The target was the chi subunit of DNA polymerase III from Gammaproteobacteria.

Target sequence: MTHVDFYVLDTTDETARLRAVCRLAQDVFSAARQLHIHTQDAPQTQRLDSLLWTFQDISFLPHAVAQTGTRTAPITLRHDYTPEAGIDVLINLAVEPPAFFSQFERVIEIVDEQPAVRKAGRTRYRFYRDRGYPLQHHPLNA

Starting binder sequence: DEEAKKEFRKEATKAYLEIQETFKEFMKEVKKNPKISKEEKKEIHKEVRKIMKEAYNEFIEAMEKQ

A model of the two together, with the target as the first chain:
């Protein structure tokens, strides 16, 4: 059964939100779990890819922008892309829950104080709740 | 076969994480050492990033061979 975790940030800065995504990605990697990050669009994919390279002072988080075919990178990210089955964790950054969300044992949702992000986050929360998925929410530092 | 690949990935990940932690702790000690000049700290940081890039490339190559 897919479990959904909502992380709530006290910020309106999109860069701070994406940096928090990078820290969560490191946590998933440190647990030796595979992660796919579903982004909203190509600009967000490019911005997040850059941040994943640079957010740590002296080290690099292994990741790849997802492409057609089989990839074995521990972290993949992309917009408008259906990942292969068998990946453990999904981080969703898109407005809608992706159609493939139930393939994952864990879905991570990231919301903050940006009005559009907060509104879309409430809609996604209701979507999961109305379908009976286990839900939890947590504060997250920016 | 598939289980062996999964175990290899876990071991490679663990090894990479240990390298990350080792150099993270090393840089903490460098940064708080008052006997190391500001210029020397910058040079050490640059060299550590080079070492970490090499470790990253080795990890990626190992994962791609699987």
């Amino acid at each position: 059964m897919t479990h959904v975790d909502f992380y709530v940030l006290d910020t309106t800065d999109e860069t701070a939100r994406l940096r928090a995504v990078c820290r969560l990605a490191q946590d998933v990697f440190s647990a030796a779990r595979q992660l796919h990050i579903h982004t909203q669009d190509a600009p967000q994919t490019q911005r997040l890819d850059s941040l994943l390279w640079t957010f740590q002072d002296i080290s690099f988080l292994p990741h790849a922008v997802a492409q057609t075919g089989t990839r074995t990178a521990p972290i993949t990210l992309r917009h408008d892309y259906t990942p292969e089955a068998g990946i453990d964790v999904l981080i969703n950054l898109a407005v809608e829950p992706p159609a493939f969300f139930s393939q994952f044992e864990r879905v991570i949702e990231i919301v903050d104080e940006q009005p559009a992000v907060r509104k879309a986050g409430r809609t996604r929360y209701r979507f999961y709740r109305d379908r009976g998925y286990p839900l939890q929410h947590h504060p997250l530092n920016a | 076969d598939e289980e062996a690949k999964k175990e290899f990935r876990k071991e490679a990940t663990k090894a990479y994480l240990e390298i990350q932690e080792t150099f993270k702790e090393f840089m903490k000690e460098v940064k708080k050492n008052p006997k190391i000049s500001k210029e020397e700290k910058k040079e050490i940081h640059k060299e550590v990033r080079k070492i970490m890039k090499e470790a990253y490339n080795e990890f990626i190559e190992a994962m791609e061979k699987q």

All structures and binding outcomes here were computed predictions, and none was checked by experiment.

## Step 1: L17→I, H45→K

The starting binder served as the first reference. Its L17, on helix 1, lay against target F29 and S30, while H45, on helix 2, hydrogen-bonded to target D57 and touched I58. Together, L17→I and H45→K were predicted to destabilize the complex greatly and were dropped.

I17 kept the same neighbours. K45 formed a salt bridge with target D57 but lost I58, suggesting that charge pairing did not make up for lost packing, though neither replacement was tested alone.

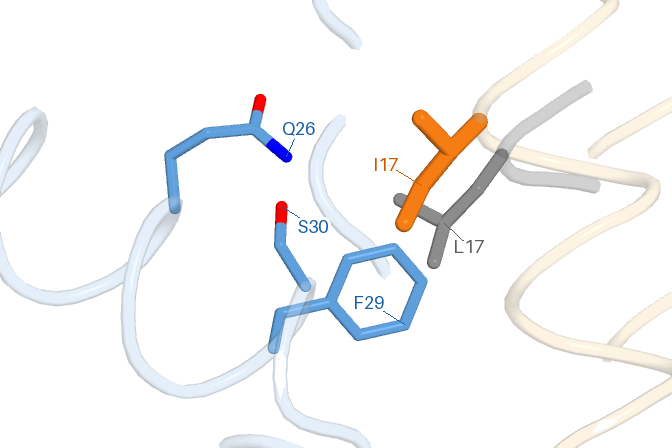
L17→I beside target Q26, F29 and S30, with the old side chain gray, the new one orange and target residues blue. Throughout, dashed lines are the polar contacts of just the one model drawn; the text follows the consensus of the predictions, so the two can differ.

## Step 2: F59→Y

F59→Y added a hydroxyl to a helix 2 ring that rested against target F29, P62 and P74. The variant roughly matched the reference as a predicted binder, so F59 stayed.

Y59 touched the same residues, probably because the aromatic ring was preserved. Hydrogen bonds gained elsewhere, including those from binder Q20 to target Q26 and Q56, brought no clear advantage.

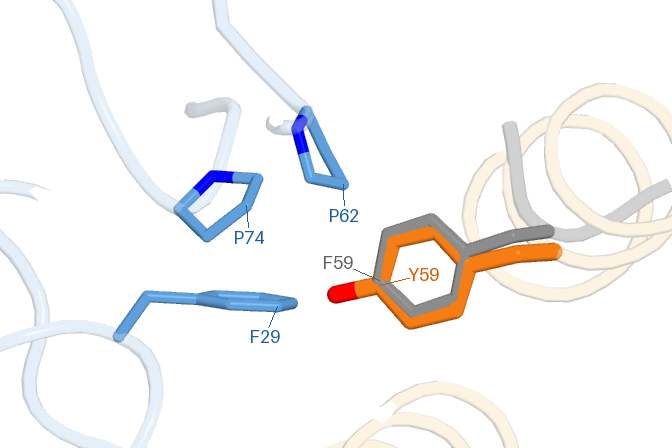
F59→Y with target F29, P62 and P74.

## Step 3: Y16→E, R49→K

Y16, on helix 1, touched target F29 and P62 and hydrogen-bonded to the F60 backbone. R49, on helix 2, bonded to the target's D57 backbone and lay along I58 and F60. Introducing Y16→E and R49→K gave a steep decline in predicted binding, and neither was kept.

The binder shifted. E16 lost the backbone bond and sat against target F29, P62 and P74, a nonpolar setting likely to suit a carboxylate poorly. K49 bonded instead to the backbone of target W53, Q56 and S59. Either replacement could have been responsible.

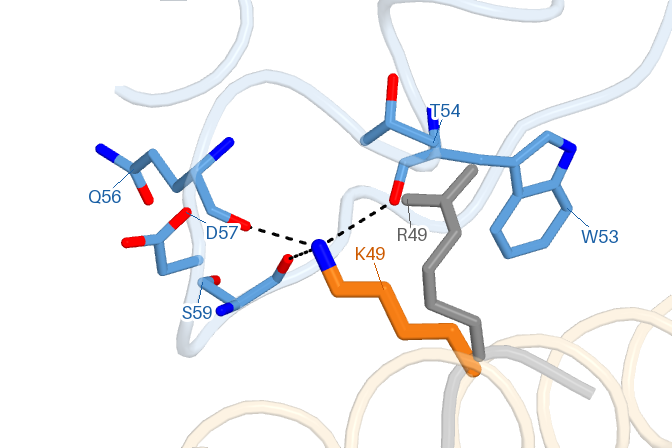
R49→K near target W53, Q56, D57 and S59, with the old binder superimposed on the new placement.

## Step 4: K31→H, M63→N

K31, on helix 1, formed a salt bridge with target D57, and M63, on helix 2, made a backbone hydrogen bond to target T72. The modelled outcome of K31→H with M63→N was a much less stable complex, so the reference stood.

N63 kept the backbone bond, but H31 had no lasting contact with the target. The missing salt bridge was a plausible cause, though the smaller, polar N63 may also have contributed.

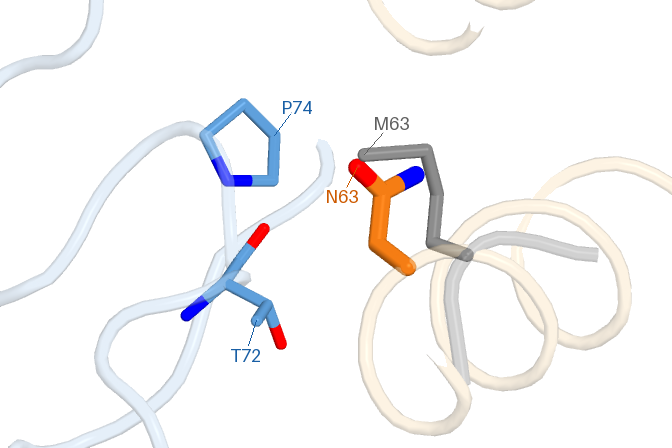
M63→N with target T72 and P74.

## Step 5: H45→I, F59→I

H45→I and F59→I replaced two helix 2 rings, the first touching target D57 and I58, the second target F29, P62 and P74. The reference remained the better predicted binder and was retained.

Neither isoleucine engaged the target consistently, and the binder moved. Isoleucine could not supply histidine's hydrogen bond and probably lacked phenylalanine's reach.

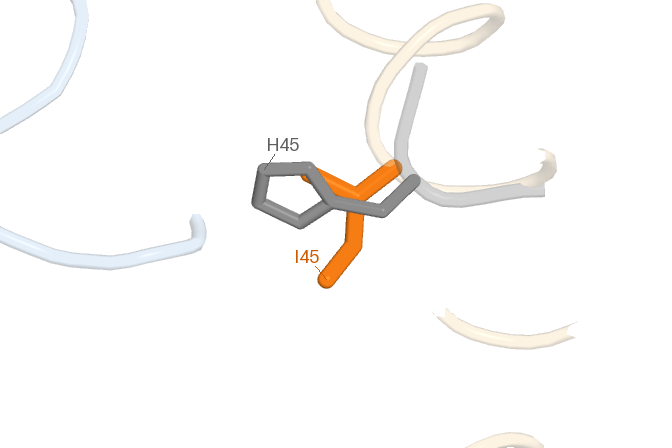
H45→I, with the old binder superimposed on the new placement and no target residue near enough to draw.

## Step 6: Q20→L

Q20, on helix 1, sat against target S59. Introducing Q20→L produced a large drop in predicted binding, and it was discarded.

The variant could not be placed reliably on the target, leaving its contacts unknown. A reasonable inference was that this site needed the hydrogen-bonding ability of glutamine's amide.

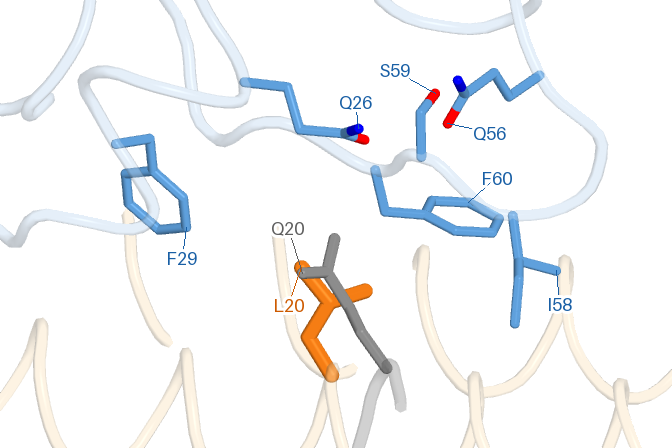
Q20→L with target Q26, Q56, S59 and F60.

## Step 7: M52→V

M52→V shortened a helix 2 side chain that spanned target I58, S59 and F60. It was computed to destabilize the complex severely, and M52 stayed.

V52 reached only target F60. The long, flexible methionine apparently filled space along this loop that a short, branched residue could not.

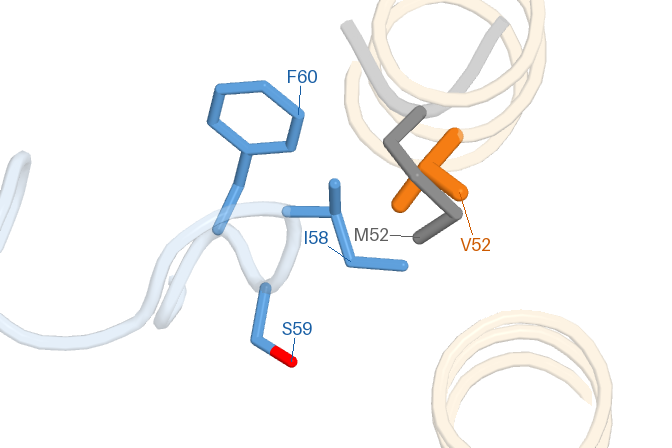
M52→V with target I58, S59 and F60.

## Step 8: Y16→F, K31→E

Y16→F removed the hydroxyl from the residue bonded to the target's F60 backbone, and K31→E reversed the charge paired with target D57. The reference was predicted to be by far the better binder and was kept.

F16 still touched target F29 and P62 but lacked the hydrogen bond. E31 held no stable contact, plausibly because target D57 repelled it. The costs of these losses could not be separated.

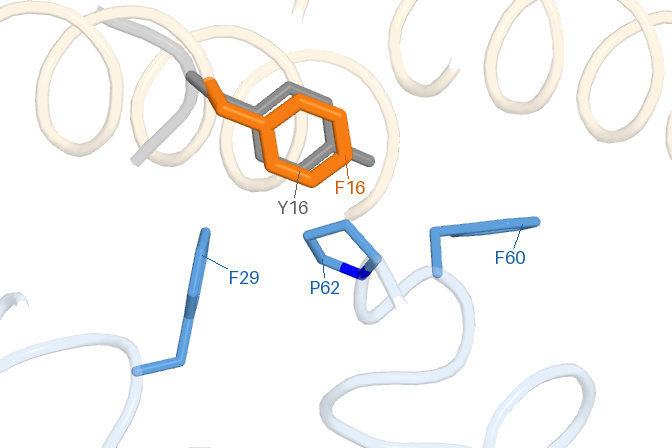
Y16→F with target F29, F60 and P62.

## Step 9: I60→M

I60, on helix 2, only grazed target P62. Introducing I60→M gave an improvement in predicted binding, and this variant became the reference.

M60 settled against target P62, and binder Y56 gained contact with target L61. The longer, unbranched side chain probably closed a gap, outweighing the contacts lost between binder H45 and target I58 and between binder M52 and target S59.

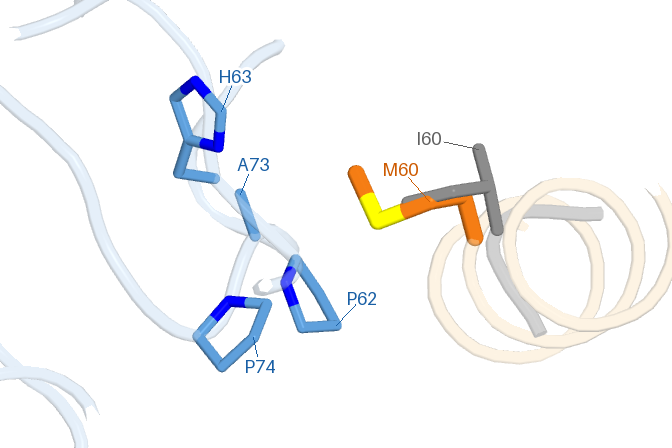
I60→M with target P62, H63, A73 and P74.

## Step 10: T13→M, M63→F

T13, on helix 1, touched target F29 and A32, while binder M63 now just brushed target T72. T13→M with M63→F was predicted to stabilize the complex, and both joined M60 in the new reference.

M13 kept threonine's partners and extended to target R33, Q34 and P74. F63 lay across target Q34 and the loop from R71 to P74. The larger nonpolar side chains seemed to cover previously underused surface, although neither could be credited alone.

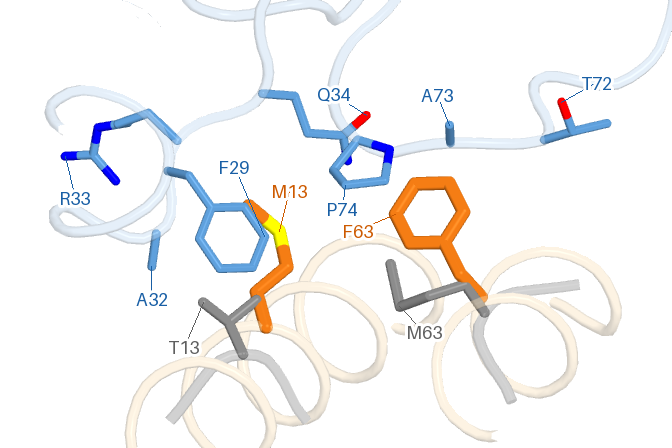
T13→M and M63→F with target F29, A32, R33, Q34, T72, A73 and P74.

## Step 11: Y16→N, Y56→F

Binder Y16 still touched target F29 and P62 and bonded to the F60 backbone. Y56, on helix 2, rested against target W53, F60 and P62. With Y16→N and Y56→F, the variant fell far behind the reference as a predicted binder and was dropped.

N16 retained only target F29, whereas F56 kept its neighbours and added target L61. This pointed toward position 16 without proving it. Binder Q20 also lost its hydrogen bonds to target Q26 and Q56.

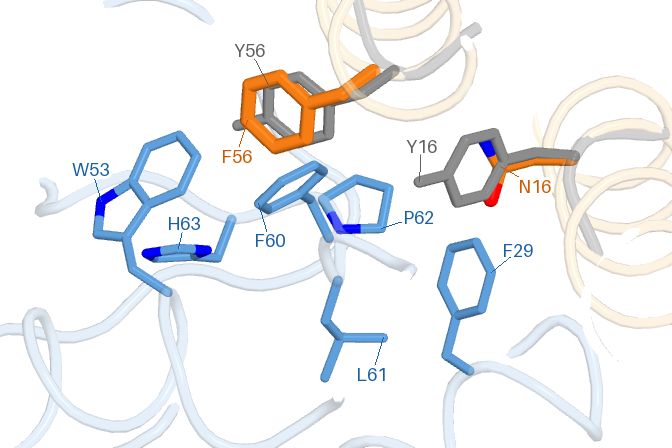
Y56→F and Y16→N with target F29, W53, F60, L61 and P62.

## Step 12: R9→E, R49→I

R9, on helix 1, hydrogen-bonded to the target's R71 backbone. Binder R49 bonded to the target's D57 backbone and touched I58 and F60. Introducing R9→E and R49→I brought a decline in expected binding, so both arginines stayed.

E9 gained a salt bridge with target R71 and a hydrogen bond to Q34, but I49 kept only target I58. The losses at position 49 may have outweighed the new polar contacts.

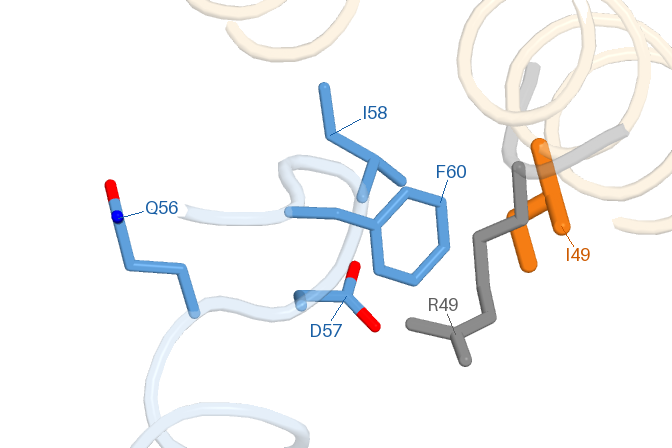
R49→I with target Q56, D57, I58 and F60.

## Step 13: K53→L

K53→L removed the charge from a helix 2 residue lying against target F60. The predicted outcome was a strongly destabilized complex, and K53 was retained.

No trustworthy bound arrangement emerged, so contacts could not explain the result. An aromatic neighbour on the target was evidently no guarantee that a more hydrophobic residue would help.

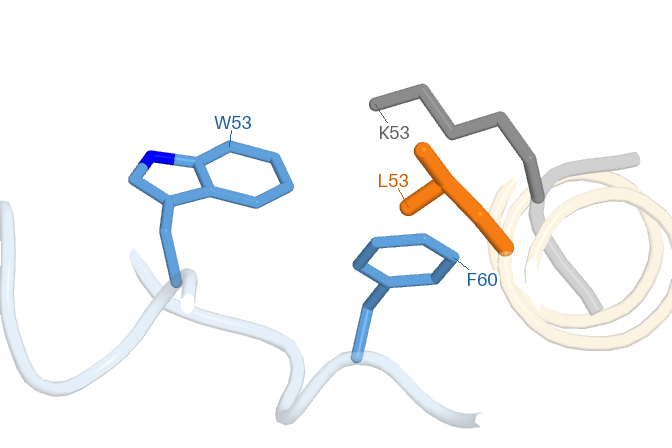
K53→L near target W53 and F60, with the variant superimposed on the earlier design's placement.

## Step 14: F63→Y

F63→Y added a hydroxyl to the binder ring covering target Q34 and R71 through P74. The variant about equalled the reference in predicted binding and was not carried forward.

Y63 hydrogen-bonded to target Q34 and kept T72, A73 and P74, but lost R71. The trade appeared roughly even, with the ring probably doing most of the work.

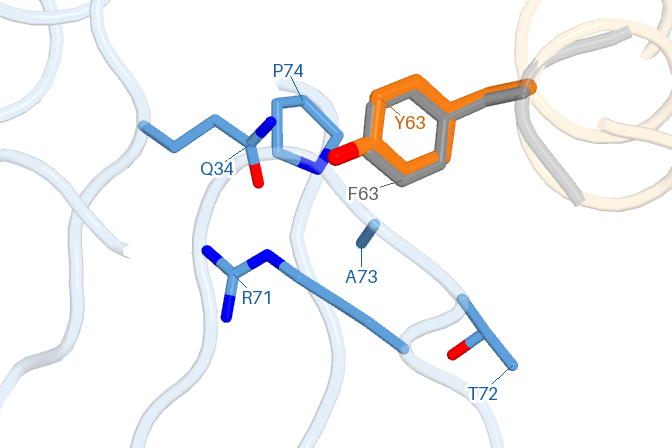
F63→Y with target Q34, R71, T72, A73 and P74.

## Step 15: K14→Y, K31→Y

On helix 1, K14 touched target A32 and K31 paired with target D57. Introducing K14→Y and K31→Y gave no clear shift in modelled binding, and the reference kept both lysines.

Y14 still touched target A32, while Y31 lay against target D57 and hydrogen-bonded to it. Unlike histidine or glutamate at position 31, tyrosine preserved that link, which may explain why it was tolerated.

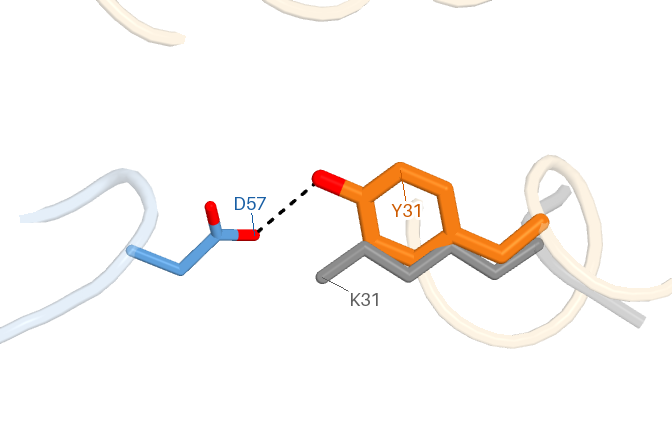
K31→Y with target D57.

## Step 16: R49→L, K53→V

Binder R49 and K53 both touched target F60, with R49 also reaching target I58 and the D57 backbone. R49→L with K53→V was predicted to destabilize the complex greatly, and both were discarded.

L49 kept only target F60, while V53 touched target W53 and F60. Binder R9 and Q20 also lost hydrogen bonds, although Q20 found the target's F60 backbone. Losing arginine's reach was a likely cost, but step 13 had shown that position 53 was sensitive too.

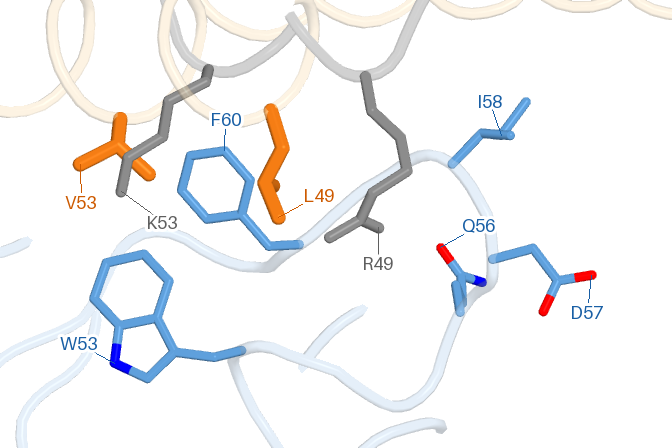
R49→L and K53→V with target W53, Q56, D57, I58 and F60.

## Final design

The best design was the reference from step 10, carrying T13→M, I60→M and M63→F. Its interface was modelled with confidence, and it was predicted to bind far better than the start.

Final binder sequence: DEEAKKEFRKEAMKAYLEIQETFKEFMKEVKKNPKISKEEKKEIHKEVRKIMKEAYNEFMEAFEKQ

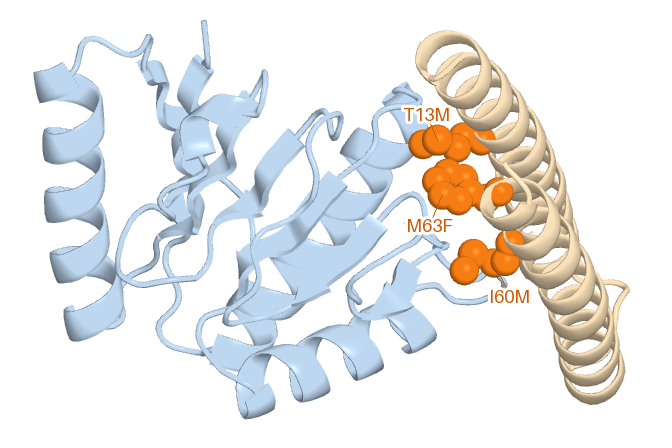
The whole final complex, with the target pale blue, the binder pale orange and side chains differing from the start as orange spheres.

## What the predictions favored

The gains came from large nonpolar side chains where the binder's contact had been limited. The predictions favored methionine at binder position 60 against target P62. They also favored methionine at 13 combined with an aromatic ring at 63, together covering target F29, A32 to Q34 and R71 to P74. Phenylalanine and tyrosine served about equally at binder positions 59 and 63.

Along the target loop from Q56 to P62, the predictions favored keeping a mixture of packing and hydrogen bonding. Single replacements supported the binder's polar Q20, long M52 and charged K53. Paired replacements gave less direct support to binder Y16 and R49, which bonded to the target backbone, and to H45 and a hydrogen-bond donor at 31, both facing target D57. Binder Y56 supplied a ring against target W53, F60 and P62, though no nonaromatic residue was tried there.

The changes to avoid, by these predictions, were leucine at binder position 20 or 53, shortening M52 to valine, and probably any replacement that gave up the backbone bonds of Y16 or R49 or the links to target D57.